# Shaping a minibinder for an anti-sigma factor antagonist

The target is an anti-sigma factor antagonist from Streptomycetaceae.

Target sequence: MVIQGASGYGNGDADGQRFSVSVRPGVETVVVALSGELDHDTAAPLRDALEEAVSSGARRVLADCTGLSFCDSTGLNALLQARLAAEGTGARLELAALQPVVARMFQIAGADEVFRTYESLDEALAQD

Starting binder sequence: SVLAIVAGVVAALRAAPNARAGQARLRVLREEYVREMEERVEAAGGHDPVLLDQLRSLEESFNLLETIVKIKIRREERQ

Predicted starting complex, target first:
Amino acid sequence: MVIQGASGYGNGDADGQRFSVSVRPGVETVVVALSGELDHDTAAPLRDALEEAVSSGARRVLADCTGLSFCDSTGLNALLQARLAAEGTGARLELAALQPVVARMFQIAGADEVFRTYESLDEALAQD
Amino acid sequence: SVLAIVAGVVAALRAAPNARAGQARLRVLREEYVREMEERVEAAGGHDPVLLDQLRSLEESFNLLETIVKIKIRREERQ
């Protein structure tokens, strides 16, 4: 399932959308793939996808950040709130494949200290 | 810029002896930086969209830092 940053499917925004979310459901692990630029204007689809993934009953939500090319404090907040919500259900939220520019933003904000991260999606999936 | 402020605040938090002290420091820094930005908004007439966006971004950044510090407090106090 793909959750996009705009409600209108097939319009010009959908073709050139700055941010999209794709959810791969699973029994144990739900993978939430991020693509594009995550900021104040594009964060709502992420919040919706992460909330749904956390409430699905999975023990692990894995945010695949391979396609995430930009992230600001609003995007970090959305990820952090999803991490807290997962803890409340006994699940965990983890990140994979942060691009260098996004990893640097995480480090500047100190968010690298509170997230479990993996260098690649394959490495993350191999852990369970 | 807002990012430079965040980097400086994070450095101050890392210098704190523990997460509780960091939380206290963060509250002081938030009040100081937000007040300064609000004064800049007012000095520009109160309607500058760039300054208003910077104020919004600053507040979101402090919200993020407060949540990170709360997580660190919980971690330290479980020991």

Every structure and every effect on binding described here comes from computation rather than experiment.

## Along the binder's helices

What happens when R74M replaces an arginine on the binder's third helix?

Prediction: The mutation is predicted to be neutral. Arg74 only grazes the target's Glu87, whereas methionine rests against the target's Leu84. That nonpolar pairing brings no clear gain, so the starting design remains the parent, the design on which the next candidate is built.

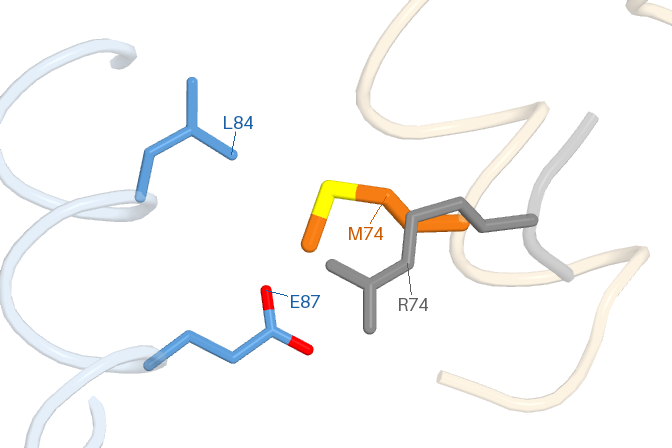
R74M near the target's Leu84 and Glu87, with the old side chain gray, the new one orange and target residues blue. Dashes in these pictures mark polar contacts in a single prediction; the text follows the consensus of the predictions, so the two can differ.

How does R40Q+E59K fare, removing a charge on the second helix and reversing one on the third?

Prediction: Predicted affinity rises, and this candidate becomes the parent. Neither position holds a lasting contact with the target before or after. The contacts therefore leave the gain unexplained, and neither mutation can be credited alone.

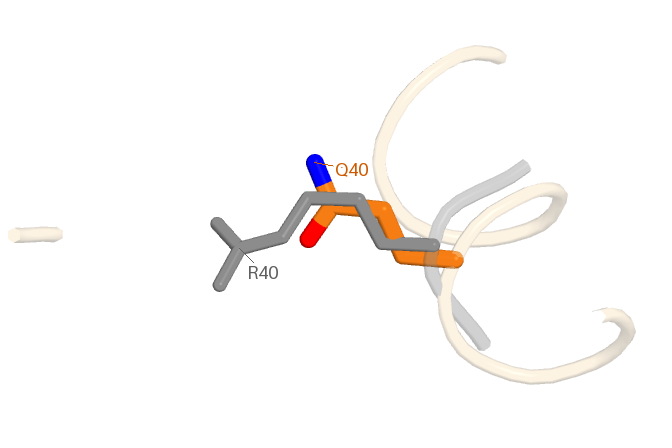
R40Q, with no target residue near enough to draw.

## The third helix, facing target residues His40 to Gln81

What does T67S do by removing a methyl group from the third helix?

Prediction: The change is computed to be unfavorable and is not kept. Like threonine, serine hydrogen-bonds to the target's Asn77 and Gln81 and touches its Leu80. The binder's Leu65 even gains a contact with the target's Ala109. No lost contact accounts for the result, though threonine may fill the space better.

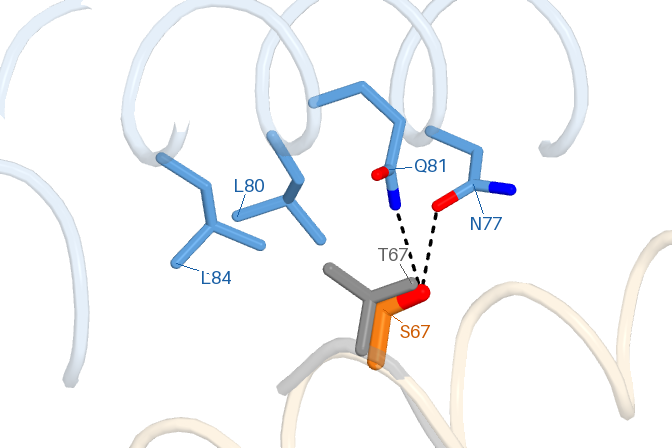
T67S beside the target's Asn77, Leu80, Gln81 and Leu84.

And if S61Q lengthens a polar side chain on the same helix?

Prediction: Predicted affinity falls sharply, so serine stays. Ser61 hydrogen-bonds to the target's Ser73, which glutamine merely brushes. Glutamine can form hydrogen bonds too, but its amide probably reaches too far for so close a partner.

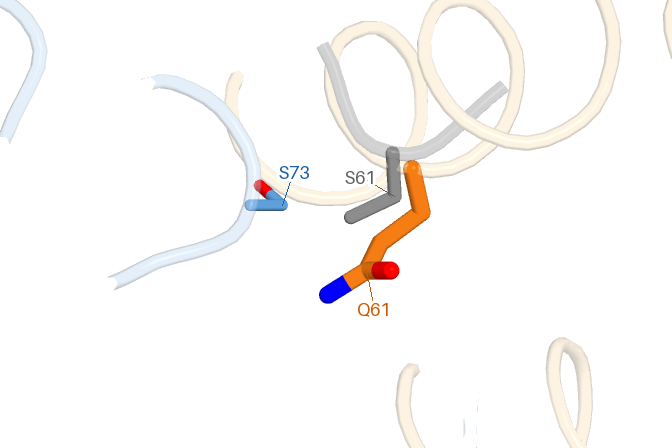
S61Q beside the target's Ser73.

Does D53E, which extends a third-helix acid by one carbon, make a difference?

Prediction: Predicted affinity hardly moves, and the parent stands. Neither acid keeps a steady hold on the target, so there is probably little to gain or lose.

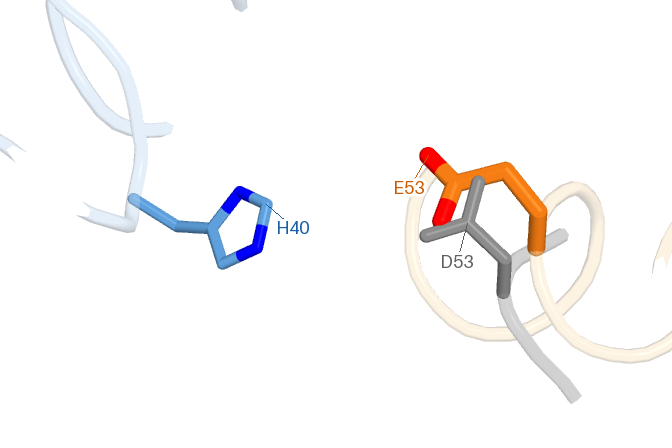
D53E near the target's His40.

What follows when R56G removes a side chain one turn farther along?

Prediction: This candidate is a poorer predicted binder and is dropped. Arg56 lies against the target's His40, a contact glycine cannot keep. The hydrogen bond from the binder's Ser61 to the target's Ser73 also disappears, suggesting that this stretch of helix sits less securely.

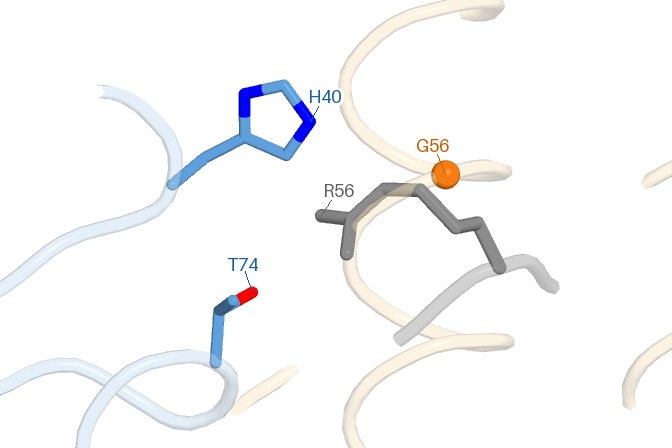
R56G near the target's His40 and Thr74.

How does the interface respond when L64A shrinks a nonpolar residue midway along the third helix?

Prediction: The mutation is predicted to be beneficial and joins R40Q+E59K in the parent. Leu64 touches the target's Ser73, Leu76, Asn77 and Leu80, of which alanine retains Leu76 and Asn77. Meanwhile, the binder's Thr67 gains packing against the target's Gln81. The smaller side chain may let the helix settle more comfortably, a reminder that touching more residues need not mean fitting better.

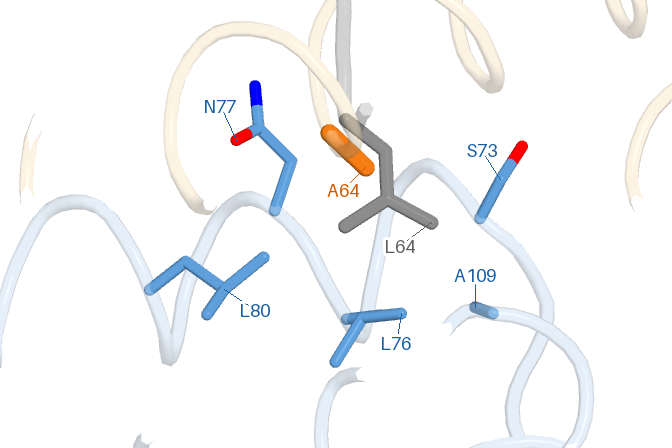
L64A among the target's Ser73, Leu76, Asn77, Leu80 and Ala109.

## Around the target's Leu80 and Glu87

What comes of I68L+R78K, a pair of conservative swaps on the third helix?

Prediction: The pair is predicted to be tolerated, without displacing the parent. Leu68 keeps isoleucine's contacts with the target's Leu80, Ala111 and Val114 and adds Gly110, while Lys78 gives up arginine's salt bridge to the target's Glu87. Elsewhere, the binder's Ile71 reaches the target's Leu80, and the binder's Ala64 leaves the target's Leu76. Either branched hydrocarbon seems to suit position 68.

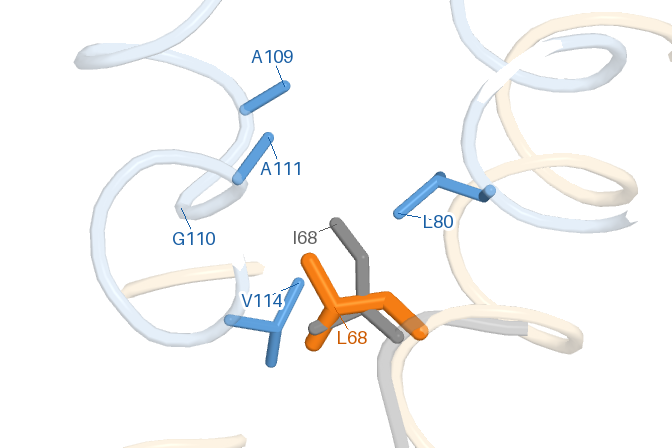
I68L among the target's Leu80, Gly110, Ala111 and Val114.

What if R78G removes that arginine's side chain altogether?

Prediction: The effect is predicted to be neutral, and the parent is retained. The salt bridge to the target's Glu87 goes, and the binder's Arg75 comes near the target's similarly charged Arg83. An ion pair at the end of a helix may contribute little because water competes for both charges.

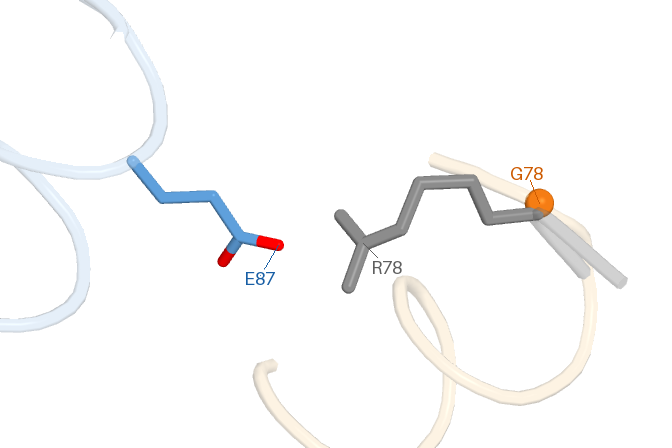
R78G beside the target's Glu87.

How does E60K+I68R fare, placing two positive side chains on the third helix?

Prediction: The combination is predicted to be severely damaging and is discarded. In the parent, Glu60 skims the target's Ser73 and Thr74, while Ile68 nestles among its Leu80, Ala111 and Val114. The candidate cannot be placed reliably, so its contacts are unknown. Burying a charge in that nonpolar patch is a plausible cause, although E60K may contribute.

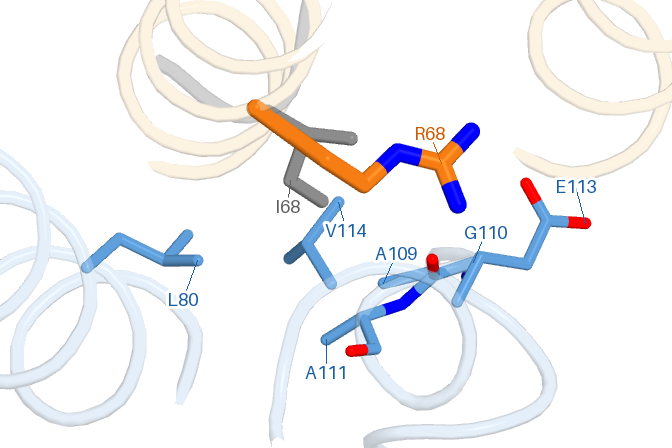
I68R laid onto the parent's pose, near the target's Leu80, Ala111, Glu113 and Val114.

What about V2I+T67N, which enlarges a first-helix residue and puts an amide on the third helix?

Prediction: Predicted affinity falls steeply, and neither mutation is kept. Val2 has no regular partner on the target, whereas Thr67 hydrogen-bonds to the target's Asn77 and Gln81 and leans on its Leu80 and Gln81. No dependable bound arrangement emerges for the candidate. Its location makes T67N the likelier cause, but it is not tested alone.

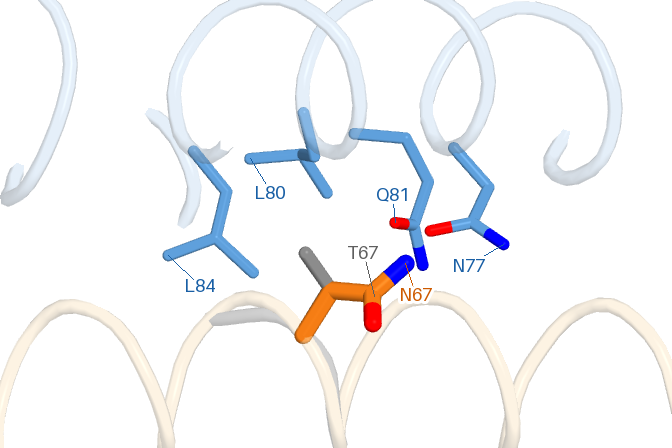
T67N laid onto the parent's pose, beside the target's Asn77, Leu80, Gln81 and Leu84.

## The first helix, facing the target's Ile108 and Ala109

What does A7L do by adding nonpolar bulk to the first helix?

Prediction: Predicted affinity stays about level, so the parent keeps alanine. Leucine turns a glancing touch on the target's Ile108 into fuller packing. There is evidently room for it in the model, but the extra contact earns no clear advantage.

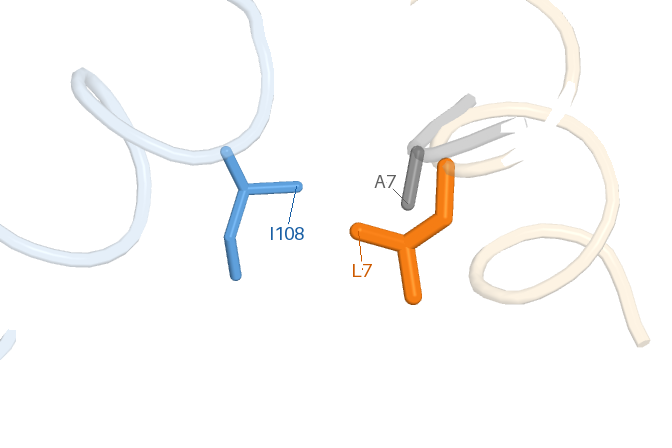
A7L beside the target's Ile108.

Suppose V10Y+D53I puts an aromatic ring on the first helix and a hydrocarbon on the third: what then?

Prediction: The pair is computed to be unfavorable and is set aside. Tyr10 keeps valine's contact with the target's Ala109, reaches its Gly110 and hydrogen-bonds to its Glu113. Ile53 loses aspartate's faint contact with the target's His40. The binder's Ala64 and Thr67 also stop packing against the target's Asn77 and Gln81, respectively, so local gains may come at the expense of the central fit.

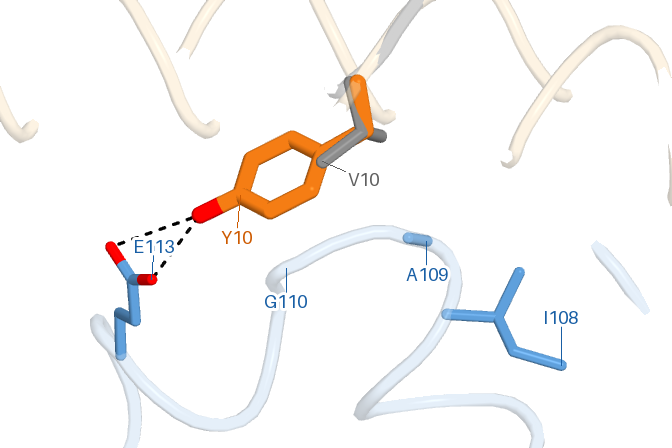
V10Y near the target's Ile108, Ala109, Gly110 and Glu113.

## The target's nonpolar surface, from Leu84 to Ala109

How does the third helix take N63T+I71H, which introduces a threonine and an imidazole ring?

Prediction: This is a far poorer predicted binder, and the parent stands. Asn63 scarcely meets the target's Asn77, but Ile71 sits against its Arg83, Leu84 and Val114. The candidate's placement is too uncertain to assign contacts. Polar histidine may suit that surface badly, though the effects of the two mutations cannot be separated.

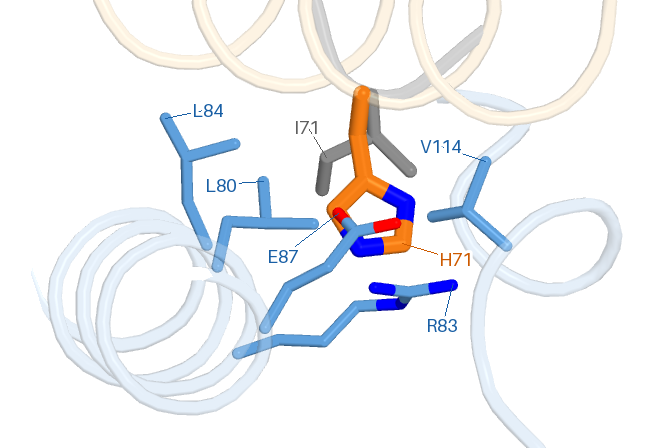
I71H laid onto the parent's pose, among the target's Leu80, Arg83, Leu84 and Val114.

What results from R56V+I68E, which removes a positive charge from the third helix and adds a negative one?

Prediction: The pair is predicted to be strongly deleterious and is rejected. It replaces the arginine lying on the target's His40 and the isoleucine meeting its Leu80, Ala111 and Val114, and no trustworthy complex results. Both charges at position 68 now accompany large losses while leucine is tolerated. That suggests a need for hydrocarbon, although each of those candidates carries a second mutation.

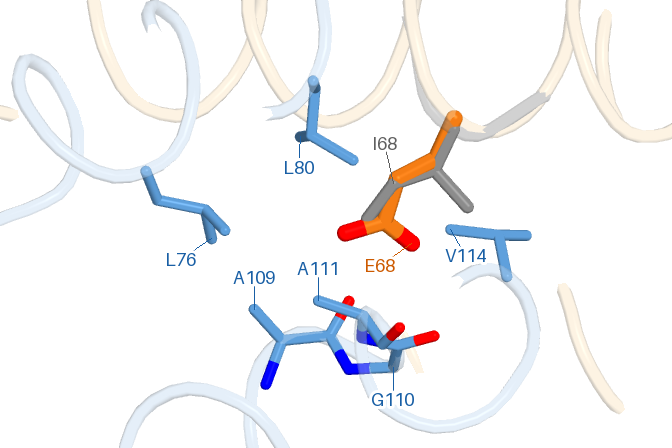
I68E laid onto the parent's pose, among the target's Leu76, Leu80, Ala111 and Val114.

Where does V10N+S61H lead, with an amide on the first helix and a ring on the third?

Prediction: Predicted affinity falls, leaving the parent in place. Asn10 still touches the target's Ala109, while His61 rests on the target's Ser73 without serine's hydrogen bond. The binder's Leu3 also loses the target's Ile108. The missing bond echoes S61Q, but poorer first-helix packing could matter as well.

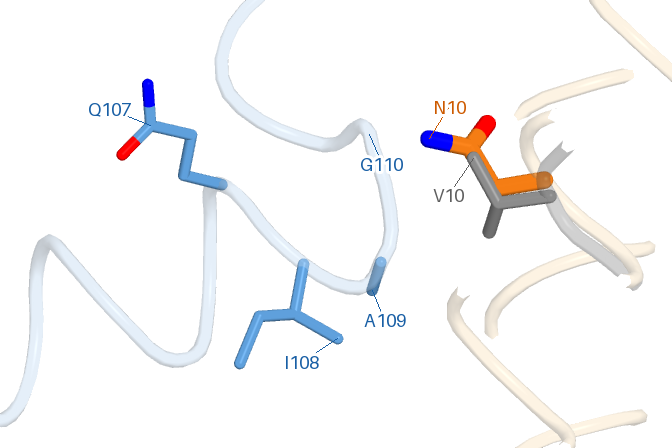
V10N near the target's Gln107, Ile108, Ala109 and Gly110.

What is the effect of I71T+R78K, which shortens two side chains toward the end of the third helix?

Prediction: The combination is computed to be highly unfavorable and is not adopted. The parent's Ile71 meets the target's Arg83, Leu84 and Val114, and its Arg78 pairs with the target's Glu87. The candidate has no reliable docking to compare. Since earlier candidates tolerate losing Arg78, the smaller, more polar residue at position 71 is the probable cause.

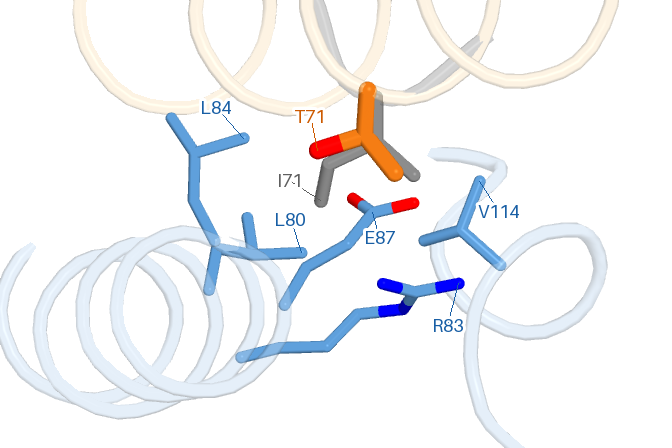
I71T laid onto the parent's pose, among the target's Leu80, Arg83, Leu84 and Val114.

## Polar contacts at the target's Asn77 and Glu113

What happens when E60L exchanges a third-helix acid for a hydrocarbon?

Prediction: The mutation is predicted to be damaging, so glutamate stays. Glu60 lightly touches the target's Ser73 and Thr74, whereas Leu60 makes a backbone hydrogen bond with its Asn77. The binder's Arg14 gains a salt bridge to the target's Asp112, but the binder's Ala64 loses the target's Asn77. Leucine may suit these polar surroundings less well.

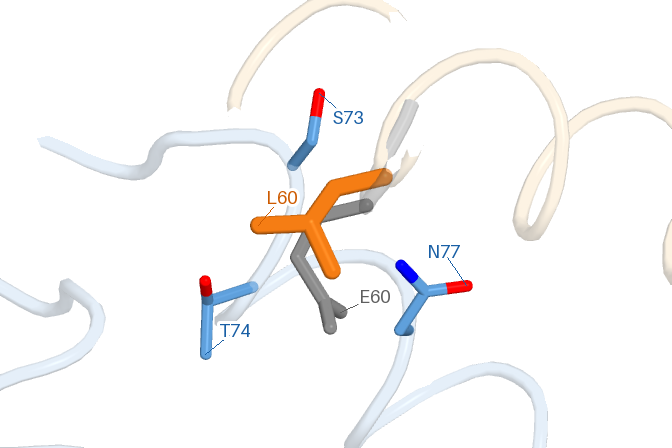
E60L near the target's Ser73, Thr74 and Asn77.

How does A7S+K72Q fare, adding a hydroxyl to the first helix and removing a charge from the third?

Prediction: Predicted affinity falls a long way, and the parent is kept. Ser7, like alanine, only grazes the target's Ile108. Lys72 lies along the target's Glu113 and Val114 and forms a salt bridge with Glu113, to which glutamine offers just a hydrogen bond. Losing that ion pair may shift the helix, since other contacts change too.

The binder's Ala64 loses its packing on the target's Asn77, and Thr67 loses both its bond to that residue and its packing on the target's Gln81. The binder's Arg75 also nears the target's positive Arg83. New hydrogen bonds from the binder's Ser57 and Glu60 to the target's Ser73 and Asn77, respectively, apparently do not compensate.

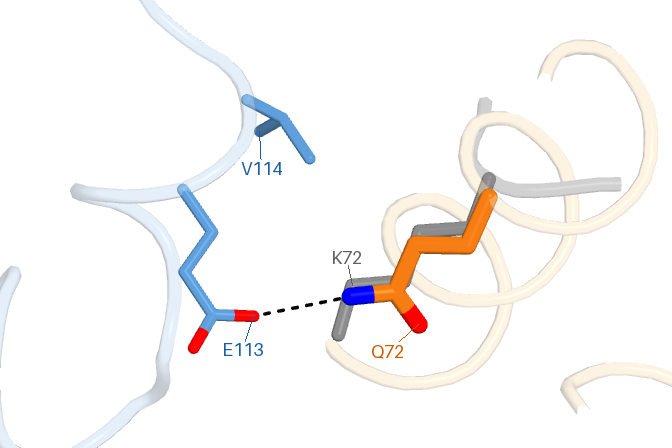
K72Q beside the target's Glu113 and Val114.

## The whole interface

The best design carries R40Q+E59K+L64A and is a much better predicted binder than the start, with a confidently modelled interface.

Final binder sequence: SVLAIVAGVVAALRAAPNARAGQARLRVLREEYVREMEEQVEAAGGHDPVLLDQLRSLKESFNALETIVKIKIRREERQ

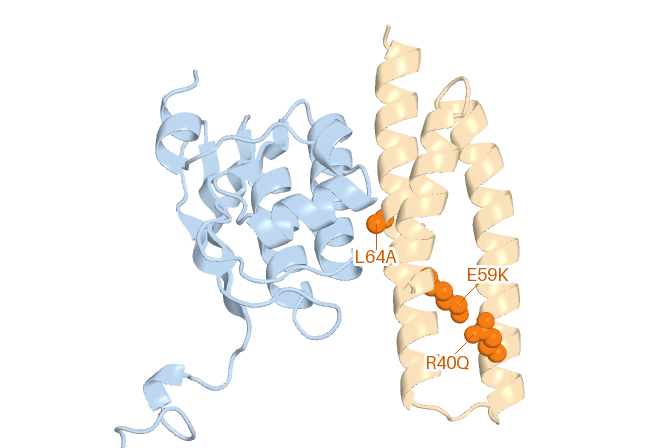
The final complex, with the target pale blue, the binder pale orange and the side chains changed by R40Q+E59K+L64A as orange spheres.

The predictions favor a binder whose third helix carries most of the interface. Branched nonpolar side chains at positions 68 and 71 cover the target's Leu80, Leu84, Ala111 and Val114, while position 64 does better with alanine than leucine. On the first helix, Leu3, Val6 and Val10 add packing against the target's Ile108 and Ala109.

Around that core, the predictions favor keeping Ser61 for the target's Ser73, Thr67 for its Asn77 and Gln81, Arg56 for its His40, and probably Lys72 for its Glu113. The binder's Gln40 and Lys59 are favored as a pair despite lacking steady target contacts, and positions 7, 53, 74 and 78 allow some variation.

The changes to avoid, with less certainty where mutations come in pairs, are charge at binder position 68, polar residues at 71, longer side chains at 61, glycine at 56, leucine at 60, and replacement of Val10, Thr67 or Lys72.